The target is a DJ-1/PfpI domain-containing protein from Streptococcus.

Target sequence: MKKVLCIIYPNFSLYEITTLTSTLALSFDITIDYVASENSIVVSEDGLSCQPTKTLNQIRIEDYSCVILPGMVNIGPALQDEKLISFLRSLNEQDILIAAISSSGKFQSKSCPAR

Starting nanobody binder, numbered sequentially along the chain: QVQLVESGGGLVQAGGTLKLSCAASGSSLRLWDLAWYRQAPGKQRELVASITSGGRTNYADSVKGRFTISKDNAENTLYLRMNSLKPEDTAVYYCKALLNIVIYDLQYWGQGTQVTVSS

In silico complex, binder last:
Amino acid sequence: MKKVLCIIYPNFSLYEITTLTSTLALSFDITIDYVASENSIVVSEDGLSCQPTKTLNQIRIEDYSCVILPGMVNIGPALQDEKLISFLRSLNEQDILIAAISSSGKFQSKSCPAR
Amino acid sequence: QVQLVESGGGLVQAGGTLKLSCAASGSSLRLWDLAWYRQAPGKQRELVASITSGGRTNYADSVKGRFTISKDNAENTLYLRMNSLKPEDTAVYYCKALLNIVIYDLQYWGQGTQVTVSS
């Protein structure tokens, strides 16, 4: 069974993802990798210190069925992280389900065309 | 926060050359799609030239062969070299940066630089 990849970055919106991640982990017994660009503590928007389980250099996208993208309410820090932005741009070309949560709290999904 | 600042505009005689610069801060332009637009008085803003993050360029028919778009990733700066300038090139020139990541469509504009071509 493929894993789920959840991206975390400085000031990510933790509350926006918790219902989805708890459902995946607890109801469907799916492994979630919480992935950051560096192996260091990521502090959520509301102040919780989060240790990533892996870094972007340690993953293979083919191991995952879905990417969870927390809201980018404050996108400034993310825009300075070239590893993160490069990875996110690459998802535009991947045939993988993307679960993205907007600042309005609306669930959105997108898949890239297969080629 | 991304900021774009144009410079290099001015008054030039027809047939002359100018080089516009667009300096960026707040993000590396390497991954962005970039463009120059212009707006003459009383007209709509129009695309002049574009360069994708991968380096593919495109030009409006009215400027092909005369204008060259380029960027310097180390200086985080977009350029427009304008040769063989004509009075109809008179406009305010704006740089634009576009980044599409997943569901986000981010656009930033500069404040513009005036180019005036006298006959």
């Amino acid at each position: 069974m493929k894993k789920v990849l959840c991206i975390i970055y400085p000031n990510f919106s933790l509350y926006e993802i918790t219902t989805l991640t708890s459902t995946l982990a607890l109801s469907f017994d799916i492994t979630i990798d919480y992935v950051a660009s560096e192996n260091s503590i990521v502090v959520s928007e509301d102040g919780l210190s989060c240790q990533p389980t892996k870094t972007l250099n340690q993953i293979r996208i083919e191991d995952y069925s879905c990417v969870i993208l927390p809201g980018m309410v404050n996108i400034g820090p993310a825009l300075q992280d070239e590893k993160l932005i490069s990875f996110l741009r690459s998802l535009n070309e991947q045939d993988i389900l993307i679960a993205a949560i907007s600042s309005s709290g609306k669930f959105q999904s997108k898949s890239c065309p297969a080629r | 926060q991304v900021q774009l600042v144009e410079s290099g505009g001015g008054l030039v005689q027809a047939g002359g050359t100018l080089k516009l610069s667009c300096a960026a801060s707040g993000s590396s332009l390497r991954l962005w799609d970039l463009a120059w637009y212009r707006q003459a008085p009383g007209k709509q803003r129009e695309l002049v030239a574009s360069i994708t993050s991968g380096g593919r360029t495109n030009y409006a028919d009215s400027v092909k062969g005369r204008f060259t778009i380029s960027k310097d990733n180390a200086e985080n700066t977009l350029y427009l070299r304008m040769n063989s300038l004509k009075p109809e090139d008179t406009a305010v020139y704006y740089c634009k940066a576009l980044l599409n990541i997943v569901i986000y469509d981010l656009q930033y504009w500069g404040q513009g630089t005036q180019v005036t071509v006298s006959s």

All structures and changes in binding described here come from a computational model that evaluates predicted interfaces, and none is measured.

The first mutant, S28Y in CDR1, leaves the modelled interaction essentially unchanged. The serine hydrogen-bonds to the target's E82, whereas the tyrosine only rests against it. That hydrogen bond appears dispensable, and the starting design remains the template on which replacements are made.

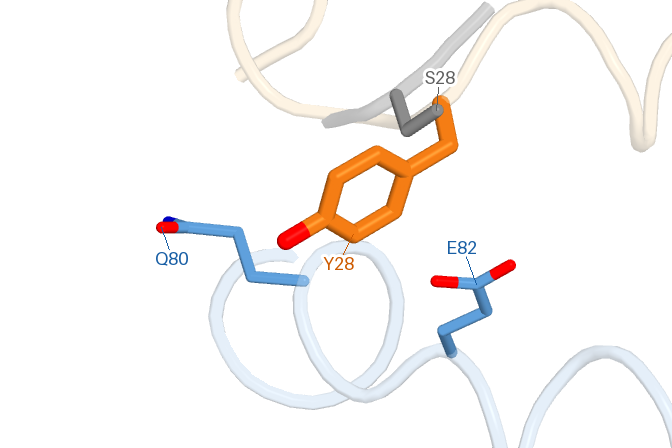
S28Y beside target Q80 and E82, with the old side chain in gray, the new one in orange and target residues in blue. Only one of the repeated predictions is pictured each time, with dashes for its possible hydrogen bonds; some don't hold up in repeat predictions, and the text doesn't count them.

S27I, next door, is also expected to make little difference. Isoleucine keeps the serine's contact with target L79 but cannot reproduce its hydrogen bond to that residue's backbone, and the binder's L106 loses touch with target I75. The template is retained.

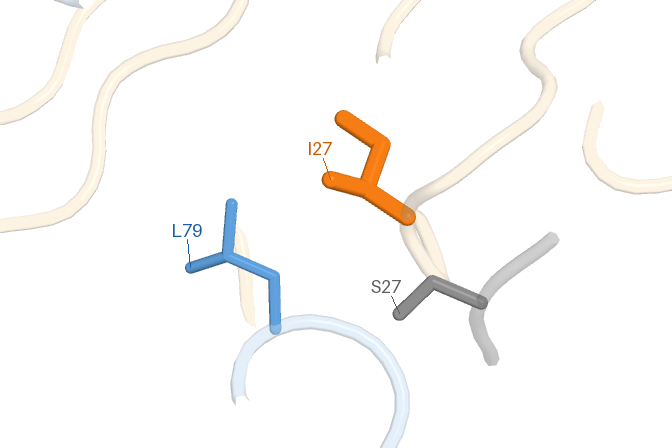
S27I with target L79.

With S28R/R30T, the modelled interaction gets weaker. Both original residues engage target E82, the serine through a hydrogen bond and the arginine through a salt bridge. The mutant cannot be placed reliably on the target, so there is no evidence that the relocated positive charge finds E82. It is set aside, with neither replacement singled out as the cause.

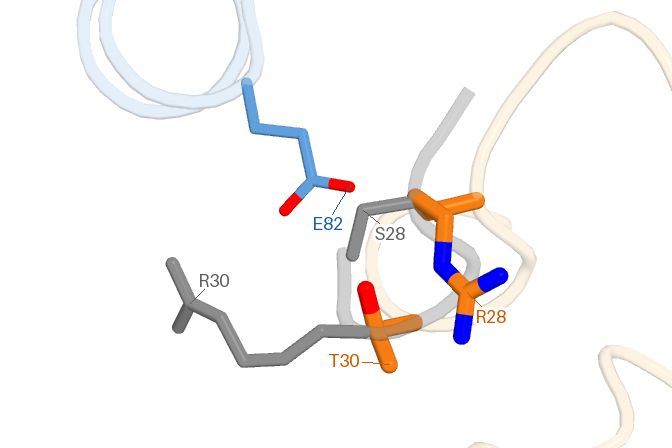
S28R/R30T with target E82.

I103M/Y104A, in CDR3, is expected to help greatly. In the template, I103 contacts target A100 and Y104 only grazes target M72. The binder now shifts, and its flexible methionine settles among the target's nonpolar L69, M72, I75 and L88, while the alanine lies against F107. The backbones of binder M103 and D105 hydrogen-bond to that of target F107, and D105 forms a salt bridge with target K106, although binder V102 gives up a backbone hydrogen bond to target N92.

A plausible reading is that methionine fills a hydrophobic hollow while the small alanine lets the loop approach the target's strand. The two contributions cannot be separated, and both replacements enter the template.

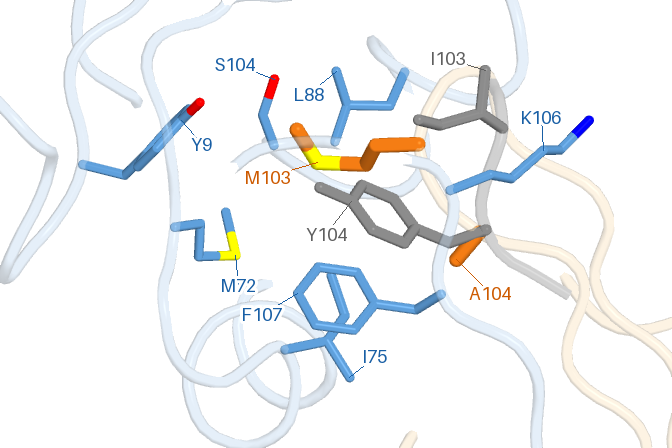
I103M/Y104A with target Y9, M72, I75, L88, K106 and F107.

A104W makes the modelled interaction much weaker. Where alanine meets target F107, tryptophan reaches across M72, I75, A78, I85 and L88, overlapping the surface used by binder M103. Both M103 and D105 lose their backbone hydrogen bonds to target F107. The bulky ring probably disturbs the pairing of loop and strand, which is also absent with the original tyrosine, so alanine stays.

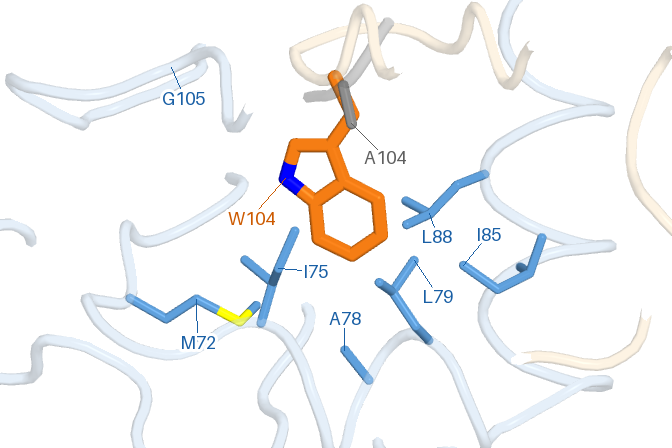
A104W with target M72, I75, A78, L79, I85 and L88.

The CDR3 pair L99T/L106G is expected to hurt badly. In the template, L99 lies against I85 on a target helix, and L106 spans target L79 and the strand residues F107, Q108 and S109. Both replacements remove nonpolar bulk, which may explain why no dependable binding arrangement emerges. Neither is kept.

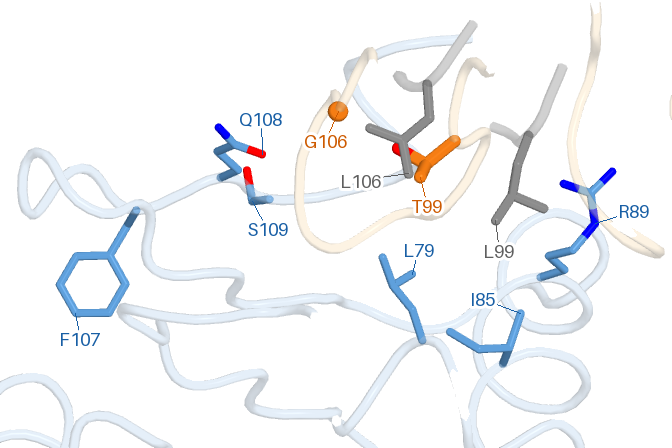
L99T/L106G with target L79, I85, R89, F107, Q108 and S109.

For L31H/L106P, the modelled interaction again weakens sharply. L31, in CDR1, normally covers target E82, I85 and S86, with its backbone hydrogen-bonded to R89. Histidine is more polar, and proline at binder position 106 restricts the backbone beside the target's strand. Either could be responsible, but the mutant's position is too uncertain to tell, and the template stands.

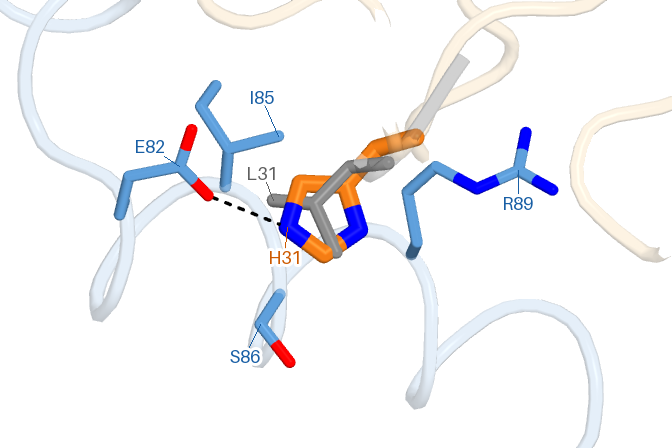
L31H with target E82, I85, S86 and R89.

L99G/V102I is likewise expected to hurt substantially and is dropped. Glycine removes the side chain that meets target I85, while isoleucine enlarges the one fitted against target L69 and L91. A gap at the first site or crowding at the second is conceivable, though the model settles on no arrangement that would show either.

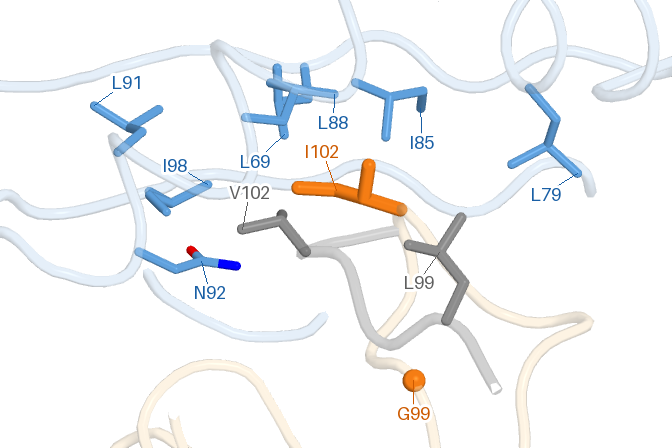
L99G/V102I with target L69, I85, L88, L91 and I98.

R30S/Q107E leaves the modelled interaction about where it was. Serine in CDR1 gives up the arginine's salt bridge and only brushes target E82. In CDR3, glutamate preserves the glutamine's backbone hydrogen bonding to target S109, extends it to S111 and touches K110. The salt bridge may matter little, or the changes may offset each other. The template does not change.

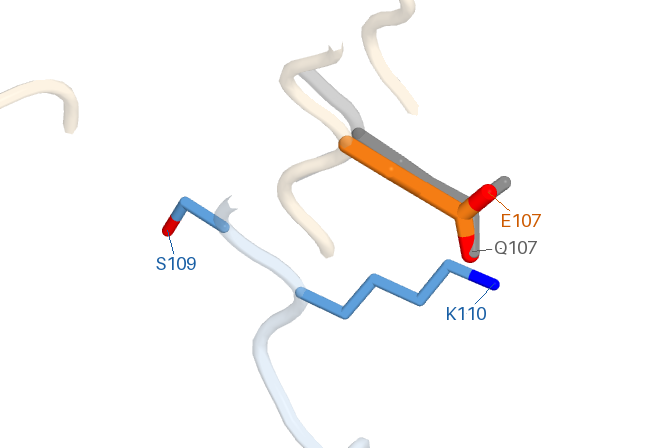
Q107E with target S109 and K110.

A large loss in predicted binding follows D33E/L106F, which is not carried forward. D33, in CDR1, forms a salt bridge with target R89, and glutamate keeps the charge on a longer side chain. Phenylalanine puts a rigid ring where the leucine fits between the target's helix and strand. Shape may therefore be the difficulty, but the new contacts cannot be established.

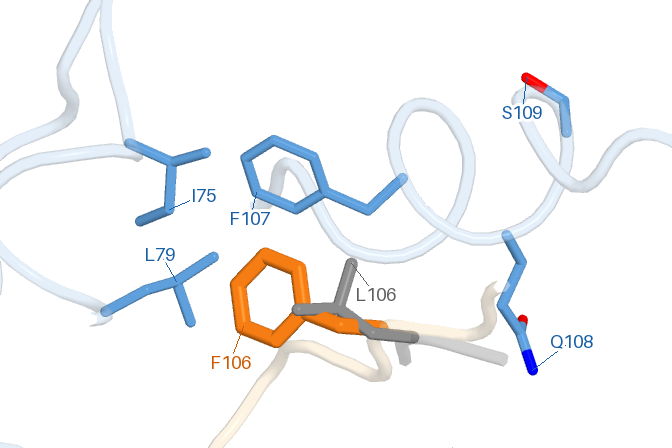
L106F with target I75, L79, F107, Q108 and S109.

The single replacement L99E is expected to hurt severely. It exchanges the leucine against target I85 for a charged side chain, and the binder no longer has a well-defined placement. Burying a carboxylate against a nonpolar surface is costly, and nearby target R89 apparently does not compensate. Leucine is retained.

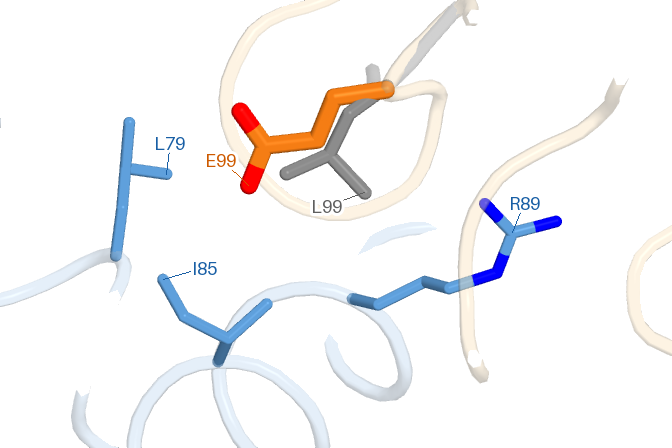
L99E laid onto the template's pose, with target L79, I85 and R89.

With L99I/I101S, the modelled interaction becomes far weaker, and the mutant is discarded. Isoleucine preserves the hydrophobic character facing target I85 but branches closer to the backbone. Serine removes most of the CDR3 side chain that lies along target L88 and R89. Either could loosen the hold on this helix, although the resulting complex is too uncertain to confirm it.

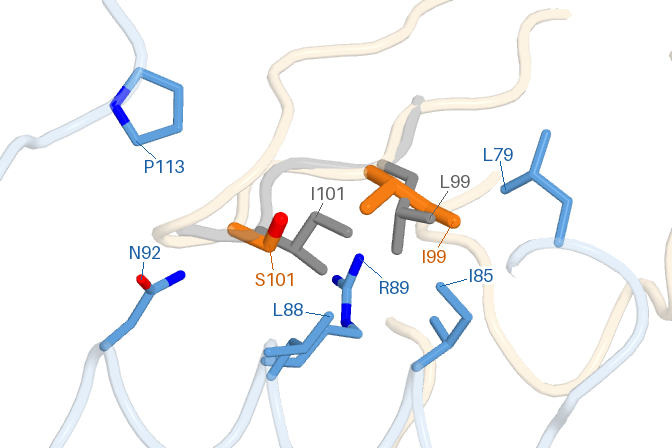
L99I/I101S with target L79, I85, L88, R89 and N92.

L31G/L106F is expected to do considerable harm. Glycine strips away the side chain covering target E82, I85 and S86, and no reliable placement is found. This is the second weakened mutant containing L106F, which casts suspicion on the ring without isolating its effect. The template keeps both leucines.

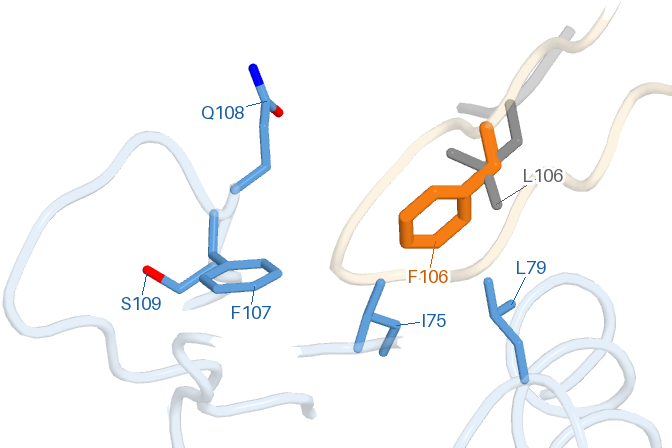
L106F with target I75, L79, F107, Q108 and S109.

With S28P/V102P, the modelled interaction gets stronger. In CDR1, proline rests against target E82, which the serine only skims in this template. In CDR3, proline keeps the valine's contacts with target L69 and L91 and adds L88 and I98. Its compact ring seems to suit this hydrophobic pocket, and either proline might steady its loop. Some contacts elsewhere lapse, including that of binder M103 with target M72. The pair joins the template, with the credit undivided.

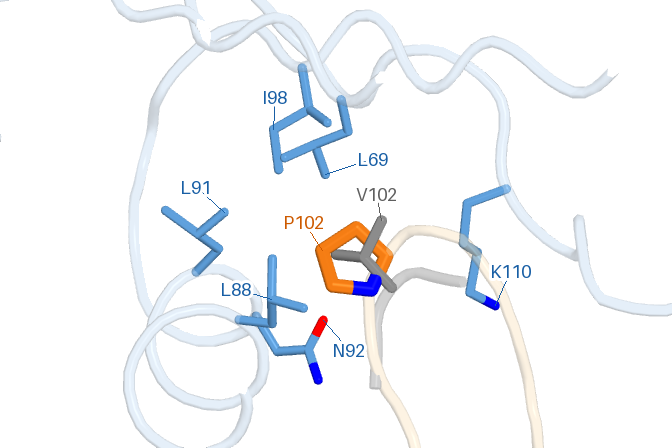
V102P with target L69, L88, L91, N92, I98 and K110.

R30N/L98H is expected neither to help nor to hurt, and is not adopted. Asparagine replaces the salt bridge to target E82 with a hydrogen bond. Histidine lightly touches target R89 from a CDR3 position where leucine has no consistent contact. As with the earlier serine, the result suggests that binder position 30 need not be positively charged.

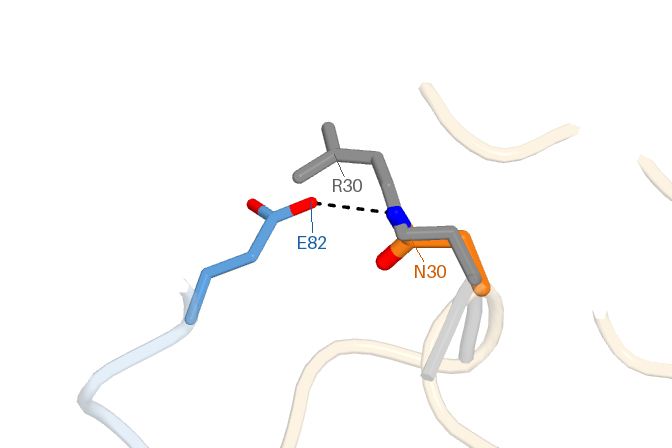
R30N with target E82.

S27F is expected to help and enters the template. The serine's hydrogen bond to the backbone of target L79 disappears, and the phenylalanine makes only glancing contact with that residue. Binder L31 regains target S86, while binder D33 loses its salt bridge to target R89. These contacts do not readily explain the gain, and hydrophobicity alone seems insufficient, since isoleucine here was neutral in the starting design.

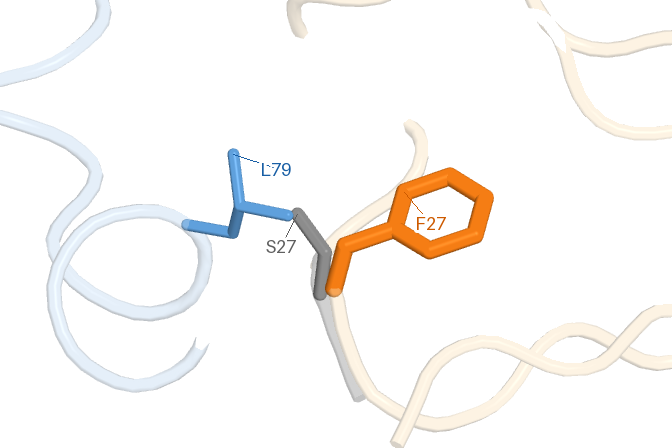
S27F with target L79.

Q107E, now on its own, has no appreciable effect on the modelled interaction. Glutamate again maintains backbone hydrogen bonding to target S109 and adds it to S111. Because these bonds use the main chain, the side chain's charge probably matters little, and glutamine stays.

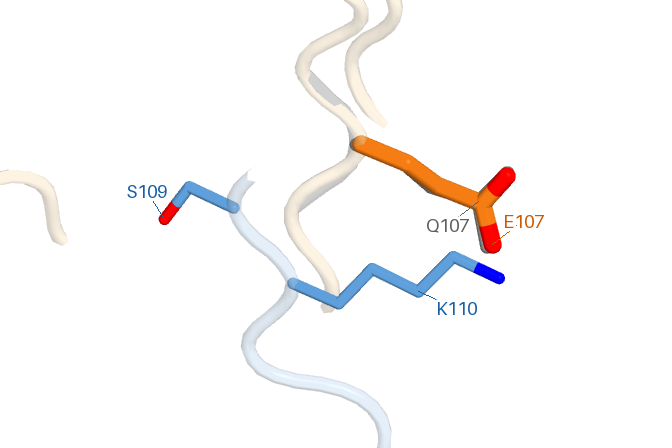
Q107E with target S109 and K110.

The best design overall carries S27F/S28P/V102P/I103M/Y104A. Its modelled interaction is much stronger than that of the starting nanobody, although the interface is predicted with only moderate confidence.

Final nanobody sequence: QVQLVESGGGLVQAGGTLKLSCAASGFPLRLWDLAWYRQAPGKQRELVASITSGGRTNYADSVKGRFTISKDNAENTLYLRMNSLKPEDTAVYYCKALLNIPMADLQYWGQGTQVTVSS

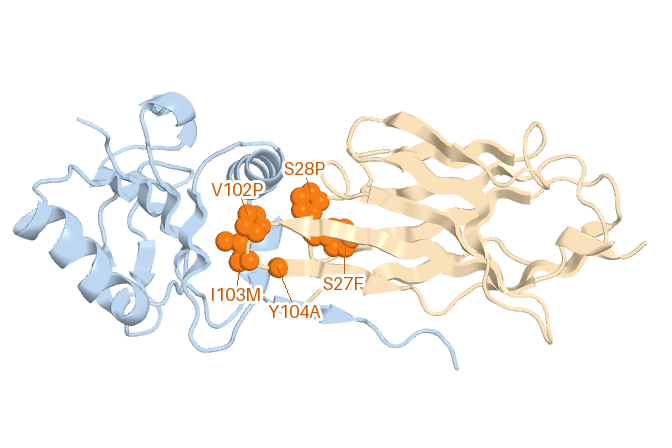
The final complex, with the target in pale blue, the binder in pale orange and side chains that differ from the start as orange spheres.

For this target, the predictions favor a CDR3 that fills a hydrophobic surface while pairing with the adjacent strand. Binder I101, P102 and M103 supply nonpolar side chains, respectively branched, compact and flexible, for the surface around target L69, L88, L91 and I98. Position 104 is best kept small, apparently so that the backbones of M103 and D105 can bond to target F107. The acidic side chain of D105 complements target K106.

Leucine is favored at binder position 99, against target I85. It is also the prudent choice at 31 and 106, though those positions were only changed alongside others. In CDR1, the predictions prefer phenylalanine at 27 and accommodate proline at 28, while position 30 tolerates neutral polar residues in some combinations and CDR3 position 107 accepts glutamine or glutamate. The clearest things to avoid are a negative charge at 99 and a bulky ring at 104, even when that ring touches more of the target.